The nanobody covers a helical surface on its target, the tetrapyrrole biosynthesis glutamyl-tRNA reductase dimerisation domain-containing protein from the TACK group. This surface mixes exposed aliphatic and aromatic side chains with several charged ones. All structures and binding outcomes here are computed, with no affinity measurements behind them.

Target: MLIIQCISVQQTLLKEIEESRTWIDREKEETTYKRDLQKRIELINWVLENMKNPDIQPCPLIESKMNEIIDKINQTDSILKADKLHSELRILDWILYQVCINEK

Starting nanobody (VHH): QVQLQESGGGLVQAGGSLRLSCAASGSTSSLHFAGWYRQAPGKEREFVAAIYINGLTSYADSVKGRFTISRDNAKNTVYLQMNSLKPEDTAVYYCAVLFAKRPFYDYWGQGTQVTVSS

Co-folded model of the target and the binder:
Amino acid sequence: MLIIQCISVQQTLLKEIEESRTWIDREKEETTYKRDLQKRIELINWVLENMKNPDIQPCPLIESKMNEIIDKINQTDSILKADKLHSELRILDWILYQVCINEK
Amino acid sequence: QVQLQESGGGLVQAGGSLRLSCAASGSTSSLHFAGWYRQAPGKEREFVAAIYINGLTSYADSVKGRFTISRDNAKNTVYLQMNSLKPEDTAVYYCAVLFAKRPFYDYWGQGTQVTVSS
Repeated sequence: MLIIQCISVQQTLLKEIEESRTWIDREKEETTYKRDLQKRIELINWVLENMKNPDIQPCPLIESKMNEIIDKINQTDSILKADKLHSELRILDWILYQVCINEK
Repeated sequence: QVQLQESGGGLVQAGGSLRLSCAASGSTSSLHFAGWYRQAPGKEREFVAAIYINGLTSYADSVKGRFTISRDNAKNTVYLQMNSLKPEDTAVYYCAVLFAKRPFYDYWGQGTQVTVSS
């Protein structure tokens, strides 16, 4: 049932937020790992918020965001900027799998 | 136990080609992210190429147009076709993968040496 599937996906996404917050609380300094966890929460919340709007199709939304980031990578020569953008792509790839591909 | 095996490295002259393979075994779930990284002696590991679950790809600027990442989902194998190789491509190449069931837990291969001579 679509409603049951949406609840299961929402619960999976919320669990990842909770786990990420636990690791952020353990990290006393501003590190790259802490910033990656914060970005995970940011991107998951972004998807969850958009999924509240029934007019938004979440799979095209996530794919459009990934294409935007790939365009930014193609336009930068900075290894450090590219690495950050690839980390965001890996997060979005996991979200795309959970929202659009995962069969439960 | 998940195991990654890179292969296809070796010595090649500048302008030559190599095809790297990374075969994943021991997983109960499919690959969703796969990528290649490389590390030259005395340098930081750097991103080379990635392929995502929806088939999108991305490349480091230094390899665009010369390298192509692909995968065979039936074999849980990722490939890197490297053309027009330059001495600057000399490095140990590592594959990294994520499986859908273990979010953000990277599995890394042991690496394969690529050496490009003048």

Numbering runs sequentially along each chain, without an antibody scheme. At the start, the binder's CDR1 lies over target R90, D93 and W94. CDR2 stretches from M66, N67 and I70 across to L89, D93, L96 and I101. CDR3 reaches E16, R40, I91, W94 and Y97, and its D106 forms a salt bridge with R90. Framework residues F47 and K64 meet target H86 and N74, respectively.

Changes are always in the binder, and the residues they contact are the target's. Each design is compared with the parent, meaning the best design so far.

## Design 1: L56P/T57D

In CDR2, L56 rests against target N67 and I70, while T57 only grazes I70. With both replaced, predicted affinity is far lower, and no reliable pose emerges. Proline may distort the loop, and aspartate puts a charge near a hydrophobic side chain. Either could be responsible.

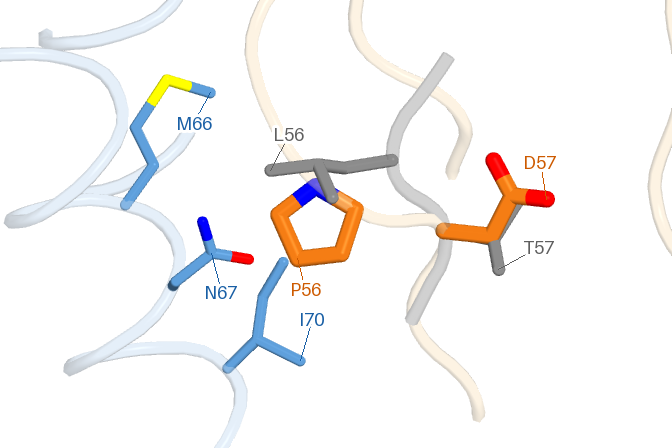
L56P/T57D laid onto the parent's pose near M66, N67 and I70, with old side chains gray, new ones orange and target residues blue. These views use one predicted model apiece and draw its polar contacts as dashes; a bond that most other predictions lack is treated as absent in the text.

## Design 2: L56Y/F104G

This pairs a larger ring at L56, beside target N67 and I70, with removal of the CDR3 side chain that touches E16, R40, I91 and W94. Computed binding drops sharply, and the pose is uncertain. Losing phenylalanine's broad surface is a plausible cause, though tyrosine may also fit poorly.

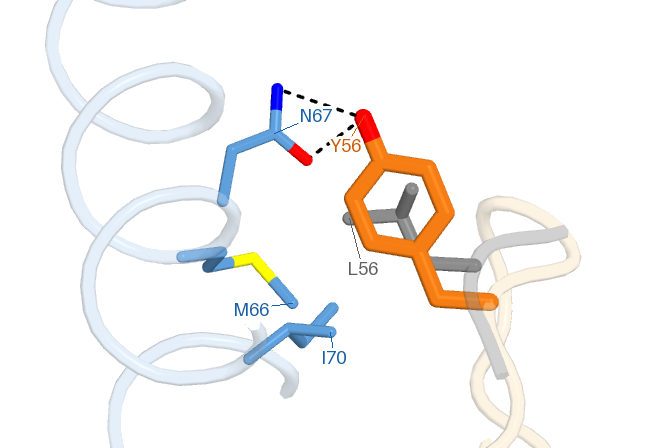
L56Y beside target M66, N67 and I70.

## Design 3: T57W/L98G

Both residues are marginal contacts: T57 brushes target I70, and L98 in CDR3 brushes R90. Predicted affinity is essentially unchanged, so the parent stays. W57 still hardly reaches I70 and G98 has no lasting contact, although binder I53 picks up Y97. Neither original side chain seems to contribute much.

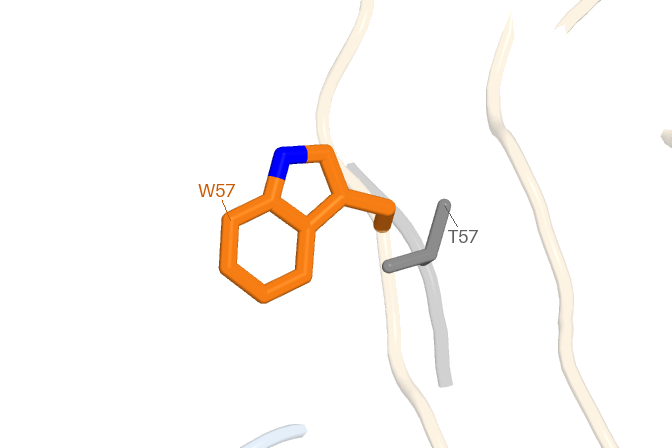
T57W, with no target residue close enough to draw.

## Design 4: Y52I

The ring of Y52 in CDR2 lies against target M66, L89 and D93. Swapping it for isoleucine is expected to hurt. The model cannot place the variant with confidence, but a shorter, branched side chain probably fails to span the same patch.

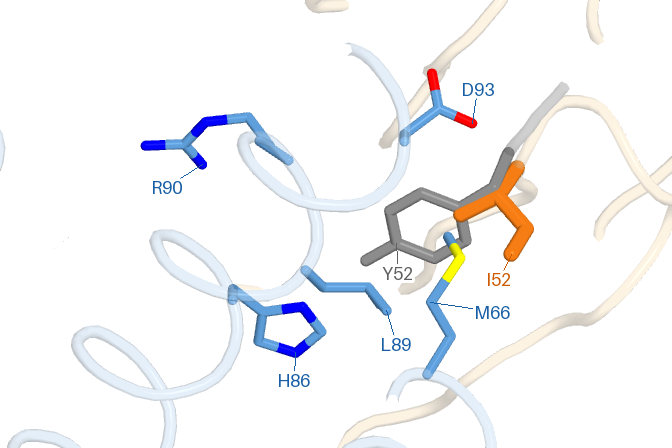
Y52I among target M66, H86, L89, R90 and D93.

## Design 5: I53A

Next in CDR2, I53 hydrogen-bonds through its backbone to target D93, and also nestles against D93, L96 and I101. With alanine, computed binding goes down and no dependable pose is found. Alanine retains the backbone group, so the likelier loss is hydrophobic contact.

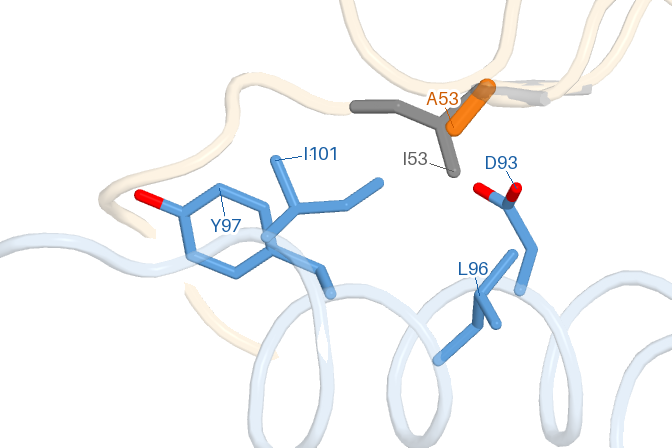
I53A near target D93, L96, Y97 and I101.

## Design 6: F33Y/S58L

F33 in CDR1 leans on target R90, and S58 in CDR2 just reaches H86. Predicted affinity is higher, and this pair becomes the parent. Y33 keeps the R90 contact and L58 now meets I73, while binder H32 loses its packing against D93. Leucine covering an exposed isoleucine is an attractive explanation, but the added tyrosine hydroxyl may matter too.

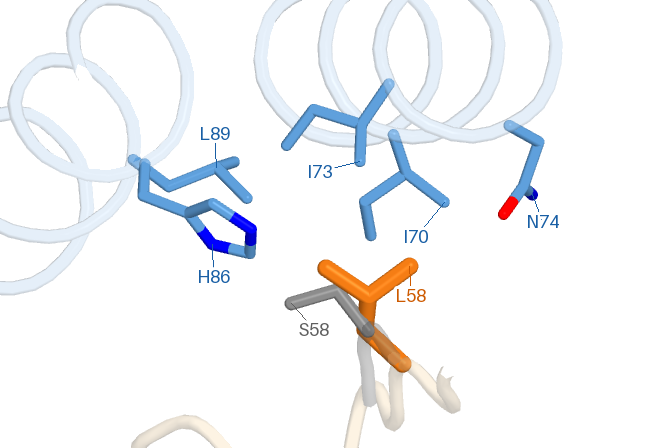
S58L facing target I70, I73, N74, H86 and L89.

## Design 7: Y33Q/F104N

Two aromatics become polar amides: Y33, against target R90, and F104, against E16, R40, I91 and W94. The pair is expected to hurt. Q33 still meets R90, but N104 only skims R40. Binder P103 gains R40, and L98 loses R90. The vacated surface around I91 and W94 is the most visible cost.

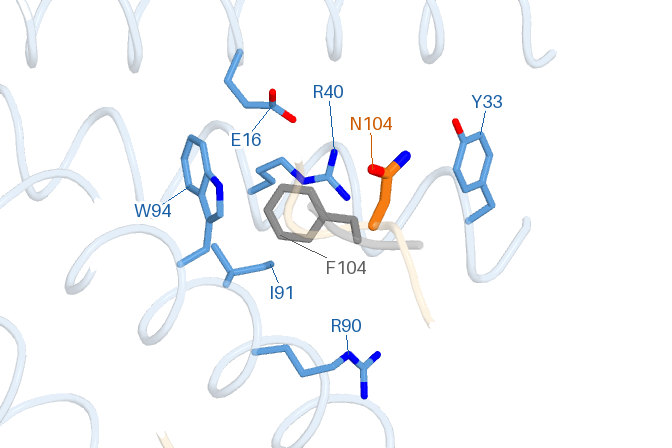
F104N with target E16, Y33, R40, R90, I91 and W94.

## Design 8: H32I

H32 in CDR1 hydrogen-bonds to target D93 and touches W94. With isoleucine there, computed binding goes up, and the change is carried forward.

I32 gives up the hydrogen bond but contacts both W94 and Y97. Elsewhere, binder L58 gains I70, the backbone of A100 hydrogen-bonds to W94, and L56 loses N67. A nonpolar side chain apparently suits these aromatic rings better than histidine does. An exposed hydrogen bond can be worth little, because water offers a ready substitute.

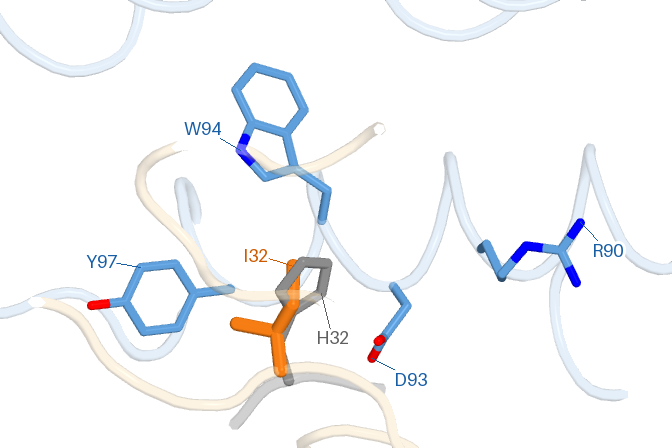
H32I beside target R90, D93, W94 and Y97.

## Design 9: Y33P/N54I

Y33 lies against target R90, and N54 in CDR2 against L96. Predicted affinity falls steeply, and the binder shifts position. I54 contacts L96 and I101 and makes a backbone hydrogen bond to D93, but P33 has no stable partner and I32 leaves W94 and Y97. The contacts gained in the shifted pose apparently do not make up for the displaced CDR1.

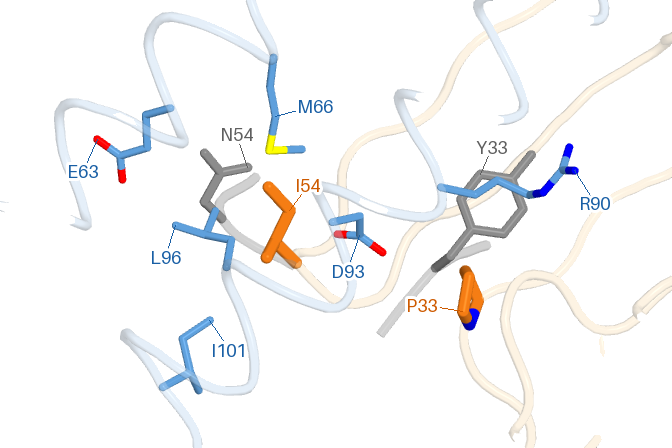
N54I and Y33P with target E63, M66, R90, D93, L96 and I101.

## Design 10: I32L/Y59D

I32 sits against target W94 and Y97, whereas Y59 in CDR2 has no consistent contact. Computed binding goes down. L32 keeps both rings, and D59 grazes N74. New hydrogen bonds link binder Y33 to D93 and R102 to S20, but L58 loses I70 and F104 loses I91. Those hydrophobic losses may outweigh the gains, though they cannot be assigned to either change.

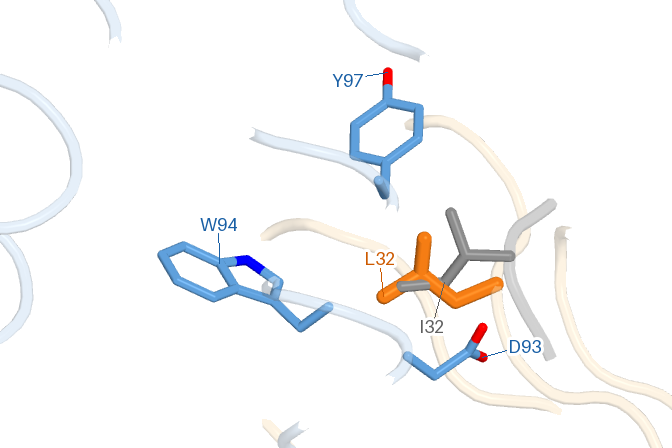
I32L next to target D93, W94 and Y97.

## Design 11: I32V/Y52Q

This trims I32, on target W94 and Y97, and replaces the Y52 ring, on L89 and D93. The combination is expected to hurt badly. V32 keeps its partners and adds D93, while Q52 retains only D93. Binder F104 also loses R40 and I91, although Y105 reaches the target's Y33. Glutamine's poor match to L89 is a reasonable suspect, without clearing valine.

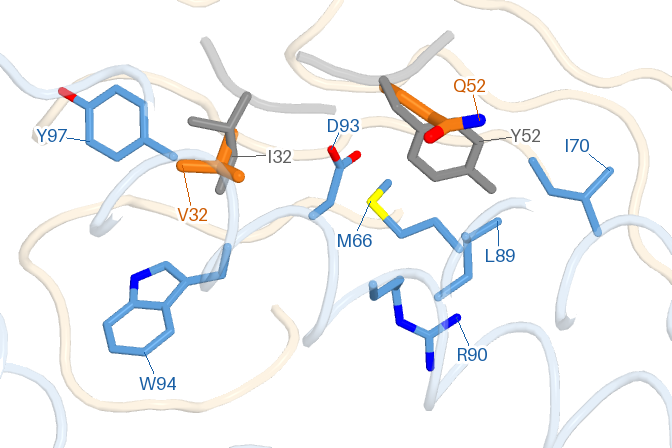
Y52Q and I32V with target M66, I70, L89, R90, D93, W94 and Y97.

## Design 12: P103E/F104Y

In this parent, P103 in CDR3 has no persistent contact, and F104 touches target R40, I91 and W94. Predicted affinity is lower. E103 finds no partner, and Y104 sits against L37 and R40, away from I91 and W94. The hydroxyl may redirect the ring, or losing proline may loosen the loop.

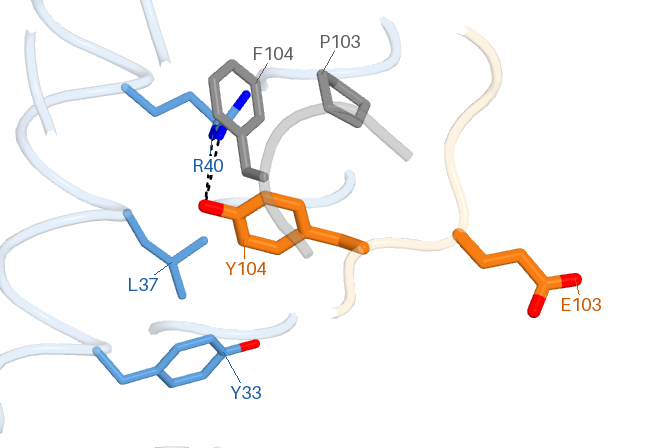
F104Y and P103E near target Y33, L37 and R40, with the parent laid onto the new pose.

## Design 13: I53V/L98E

I53 contacts target D93, Y97 and I101, with its backbone bonded to D93, while L98 scarcely reaches R90. Together the changes are expected to help, and they enter the parent.

V53 preserves those contacts and adds L96, and E98 forms a salt bridge with R90. Binder I32 gains D93 and L56 regains N67, while the A100 hydrogen bond to W94 disappears. An acid is a natural partner for arginine, but valine's fit could also contribute.

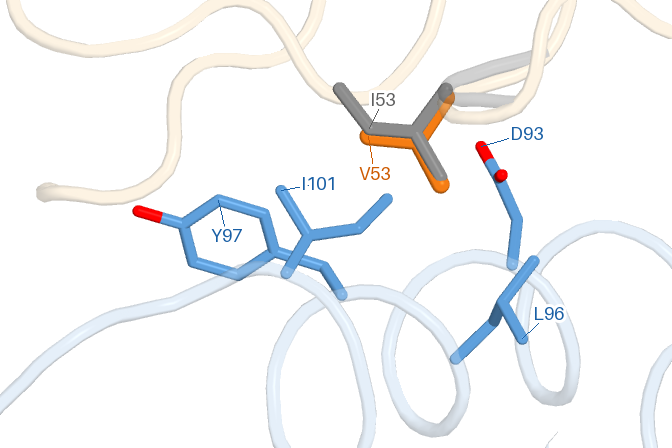
I53V against target D93, L96, Y97 and I101.

## Design 14: Y52H/F104L

Y52 now spans target M66, L89 and D93, and F104 spans E16, R40, I91 and W94. Computed binding goes down a long way. H52 keeps L89 and hydrogen-bonds to D93 but misses M66, while L104 keeps only R40 and I91. Binder N54 also loses a hydrogen bond to E63, L56 loses M66, and I32 loses D93. Both smaller side chains probably leave too much surface uncovered.

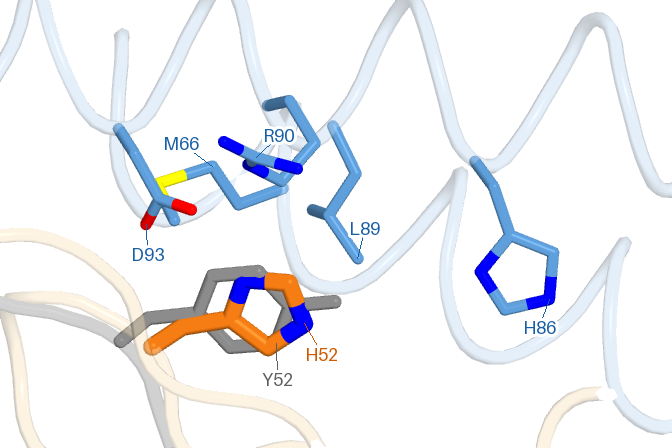
Y52H among target M66, H86, L89, R90 and D93.

## Design 15: Y33P

Here proline alone replaces the CDR1 tyrosine lying on target R90. Predicted affinity is much lower. As in design 9, the pose moves and P33 makes no steady contact. Binder I32 leaves D93, W94 and Y97, while CDR3 finds other contacts, including a salt bridge from R102 to E19. Proline is enough to cause this disruption, probably by both removing the ring and constraining the backbone.

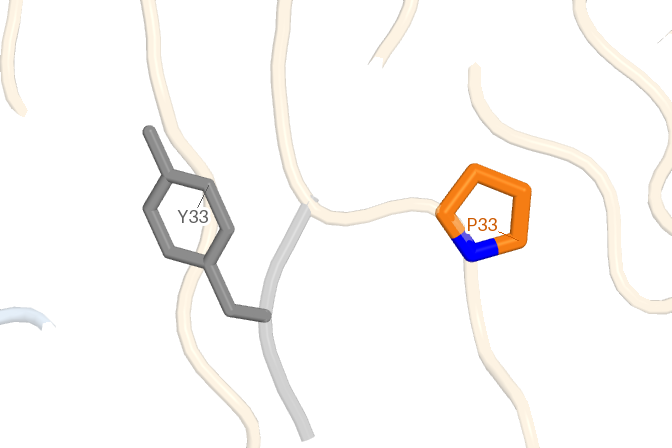
Y33P, with the parent laid onto the new pose and no target residue close enough to draw.

## Design 16: Y52W

Tryptophan enlarges the ring that covers target M66, L89 and D93. Computed binding goes down. W52 touches the same residues, so the contacts do not explain the loss. Given the other replacements here, the site may favor tyrosine's particular shape and hydroxyl.

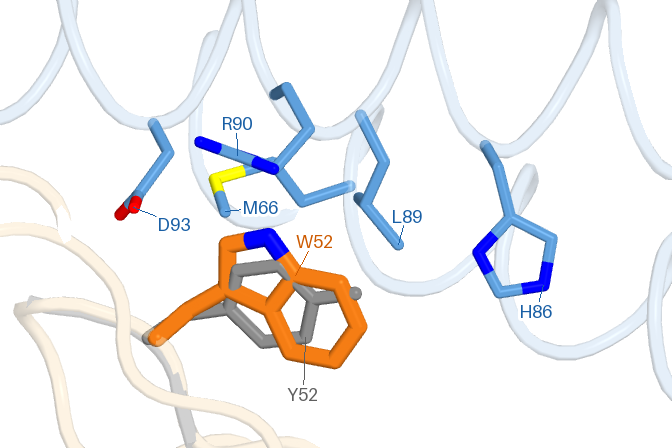
Y52W with target M66, H86, L89, R90 and D93.

## Design 17: V53R

V53 fits against target D93, L96, Y97 and I101 and bonds to D93 through its backbone. Arginine is expected to hurt severely. Only the Y97 contact survives, and binder N54 loses its hydrogen bond to E63. Despite the nearby aspartate, a long, charged side chain seems ill suited to this largely hydrophobic spot.

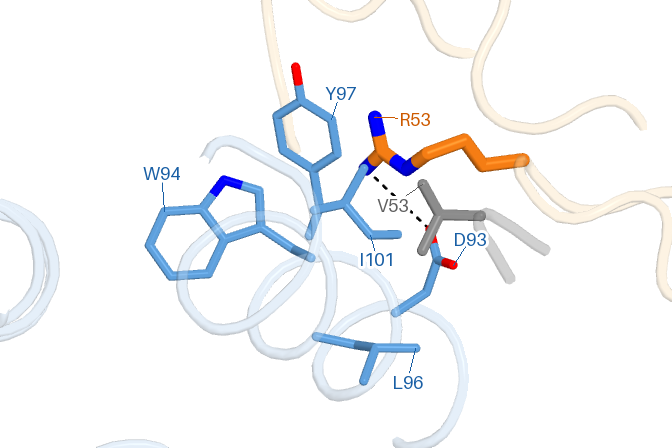
V53R near target D93, W94, L96, Y97 and I101.

## Design 18: L58V/F104W

L58 touches target I73, and F104 touches E16, R40, I91 and W94. Predicted affinity stays about level, and the parent is retained. V58 contacts I70 instead, while W104 keeps the phenylalanine's partners and adds a hydrogen bond to E16. Binder I32 loses D93, and P103 loses W94. Both changes may be tolerated, or a gain may cancel a loss.

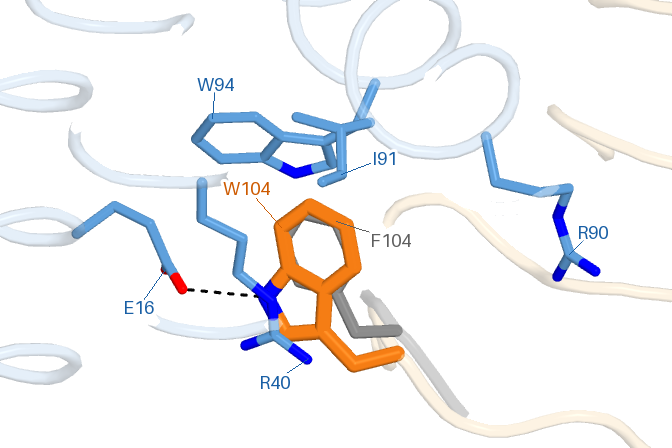
F104W among target E16, R40, R90, I91 and W94.

## Design 19: S30P/D106I

S30 in CDR1 rests on target Y97, and D106 in CDR3 makes a salt bridge with R90. Computed binding goes down. P30 still meets Y97, but I106 only brushes R90. The missing charge pair is the likelier cause, although proline could also strain CDR1.

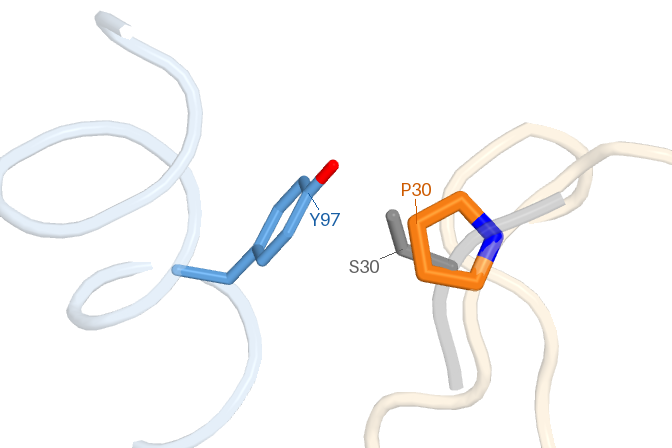
S30P beside target Y97.

## What this target wants

The best design overall is design 13, which carries H32I/F33Y/I53V/S58L/L98E relative to the start. Its predicted affinity is far higher than the starting nanobody's, and its interface is modelled with confidence.

Its sequence: QVQLQESGGGLVQAGGSLRLSCAASGSTSSLIYAGWYRQAPGKEREFVAAIYVNGLTLYADSVKGRFTISRDNAKNTVYLQMNSLKPEDTAVYYCAVEFAKRPFYDYWGQGTQVTVSS

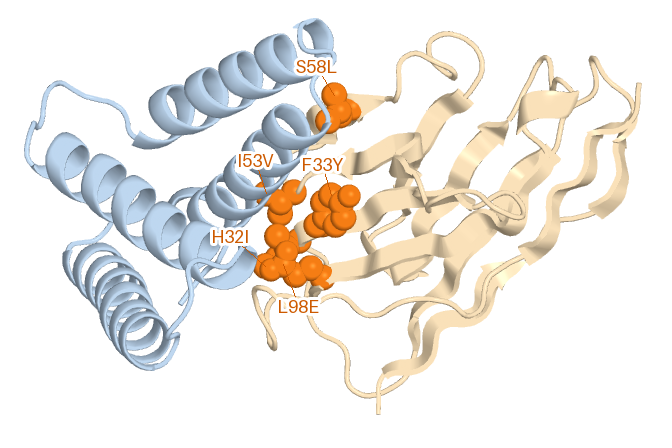
The whole complex, with the target pale blue, the binder pale orange and side chains that differ from the start as orange spheres.

The predictions favor compact hydrophobic residues around target W94, L96, Y97 and I101: isoleucine at binder position 32, and valine or isoleucine at 53, with its backbone bonded to D93. Aliphatic residues at 56 and 58 cover the stretch from M66 to I73.

They also favor well-matched rings: tyrosine at 52 over M66, L89 and D93, tyrosine at 33 against R90, and phenylalanine or possibly tryptophan at 104 against I91 and W94. Acids at 98 and 106 complement R90, although neither was tested alone.

The clearest things to avoid are proline at 33, alanine or arginine at 53, and replacing Y52. Every design with a non-aromatic residue at 104 also has lower predicted affinity, though each carries a second change. In these models, an extra hydrogen bond seldom makes up for lost hydrophobic contact.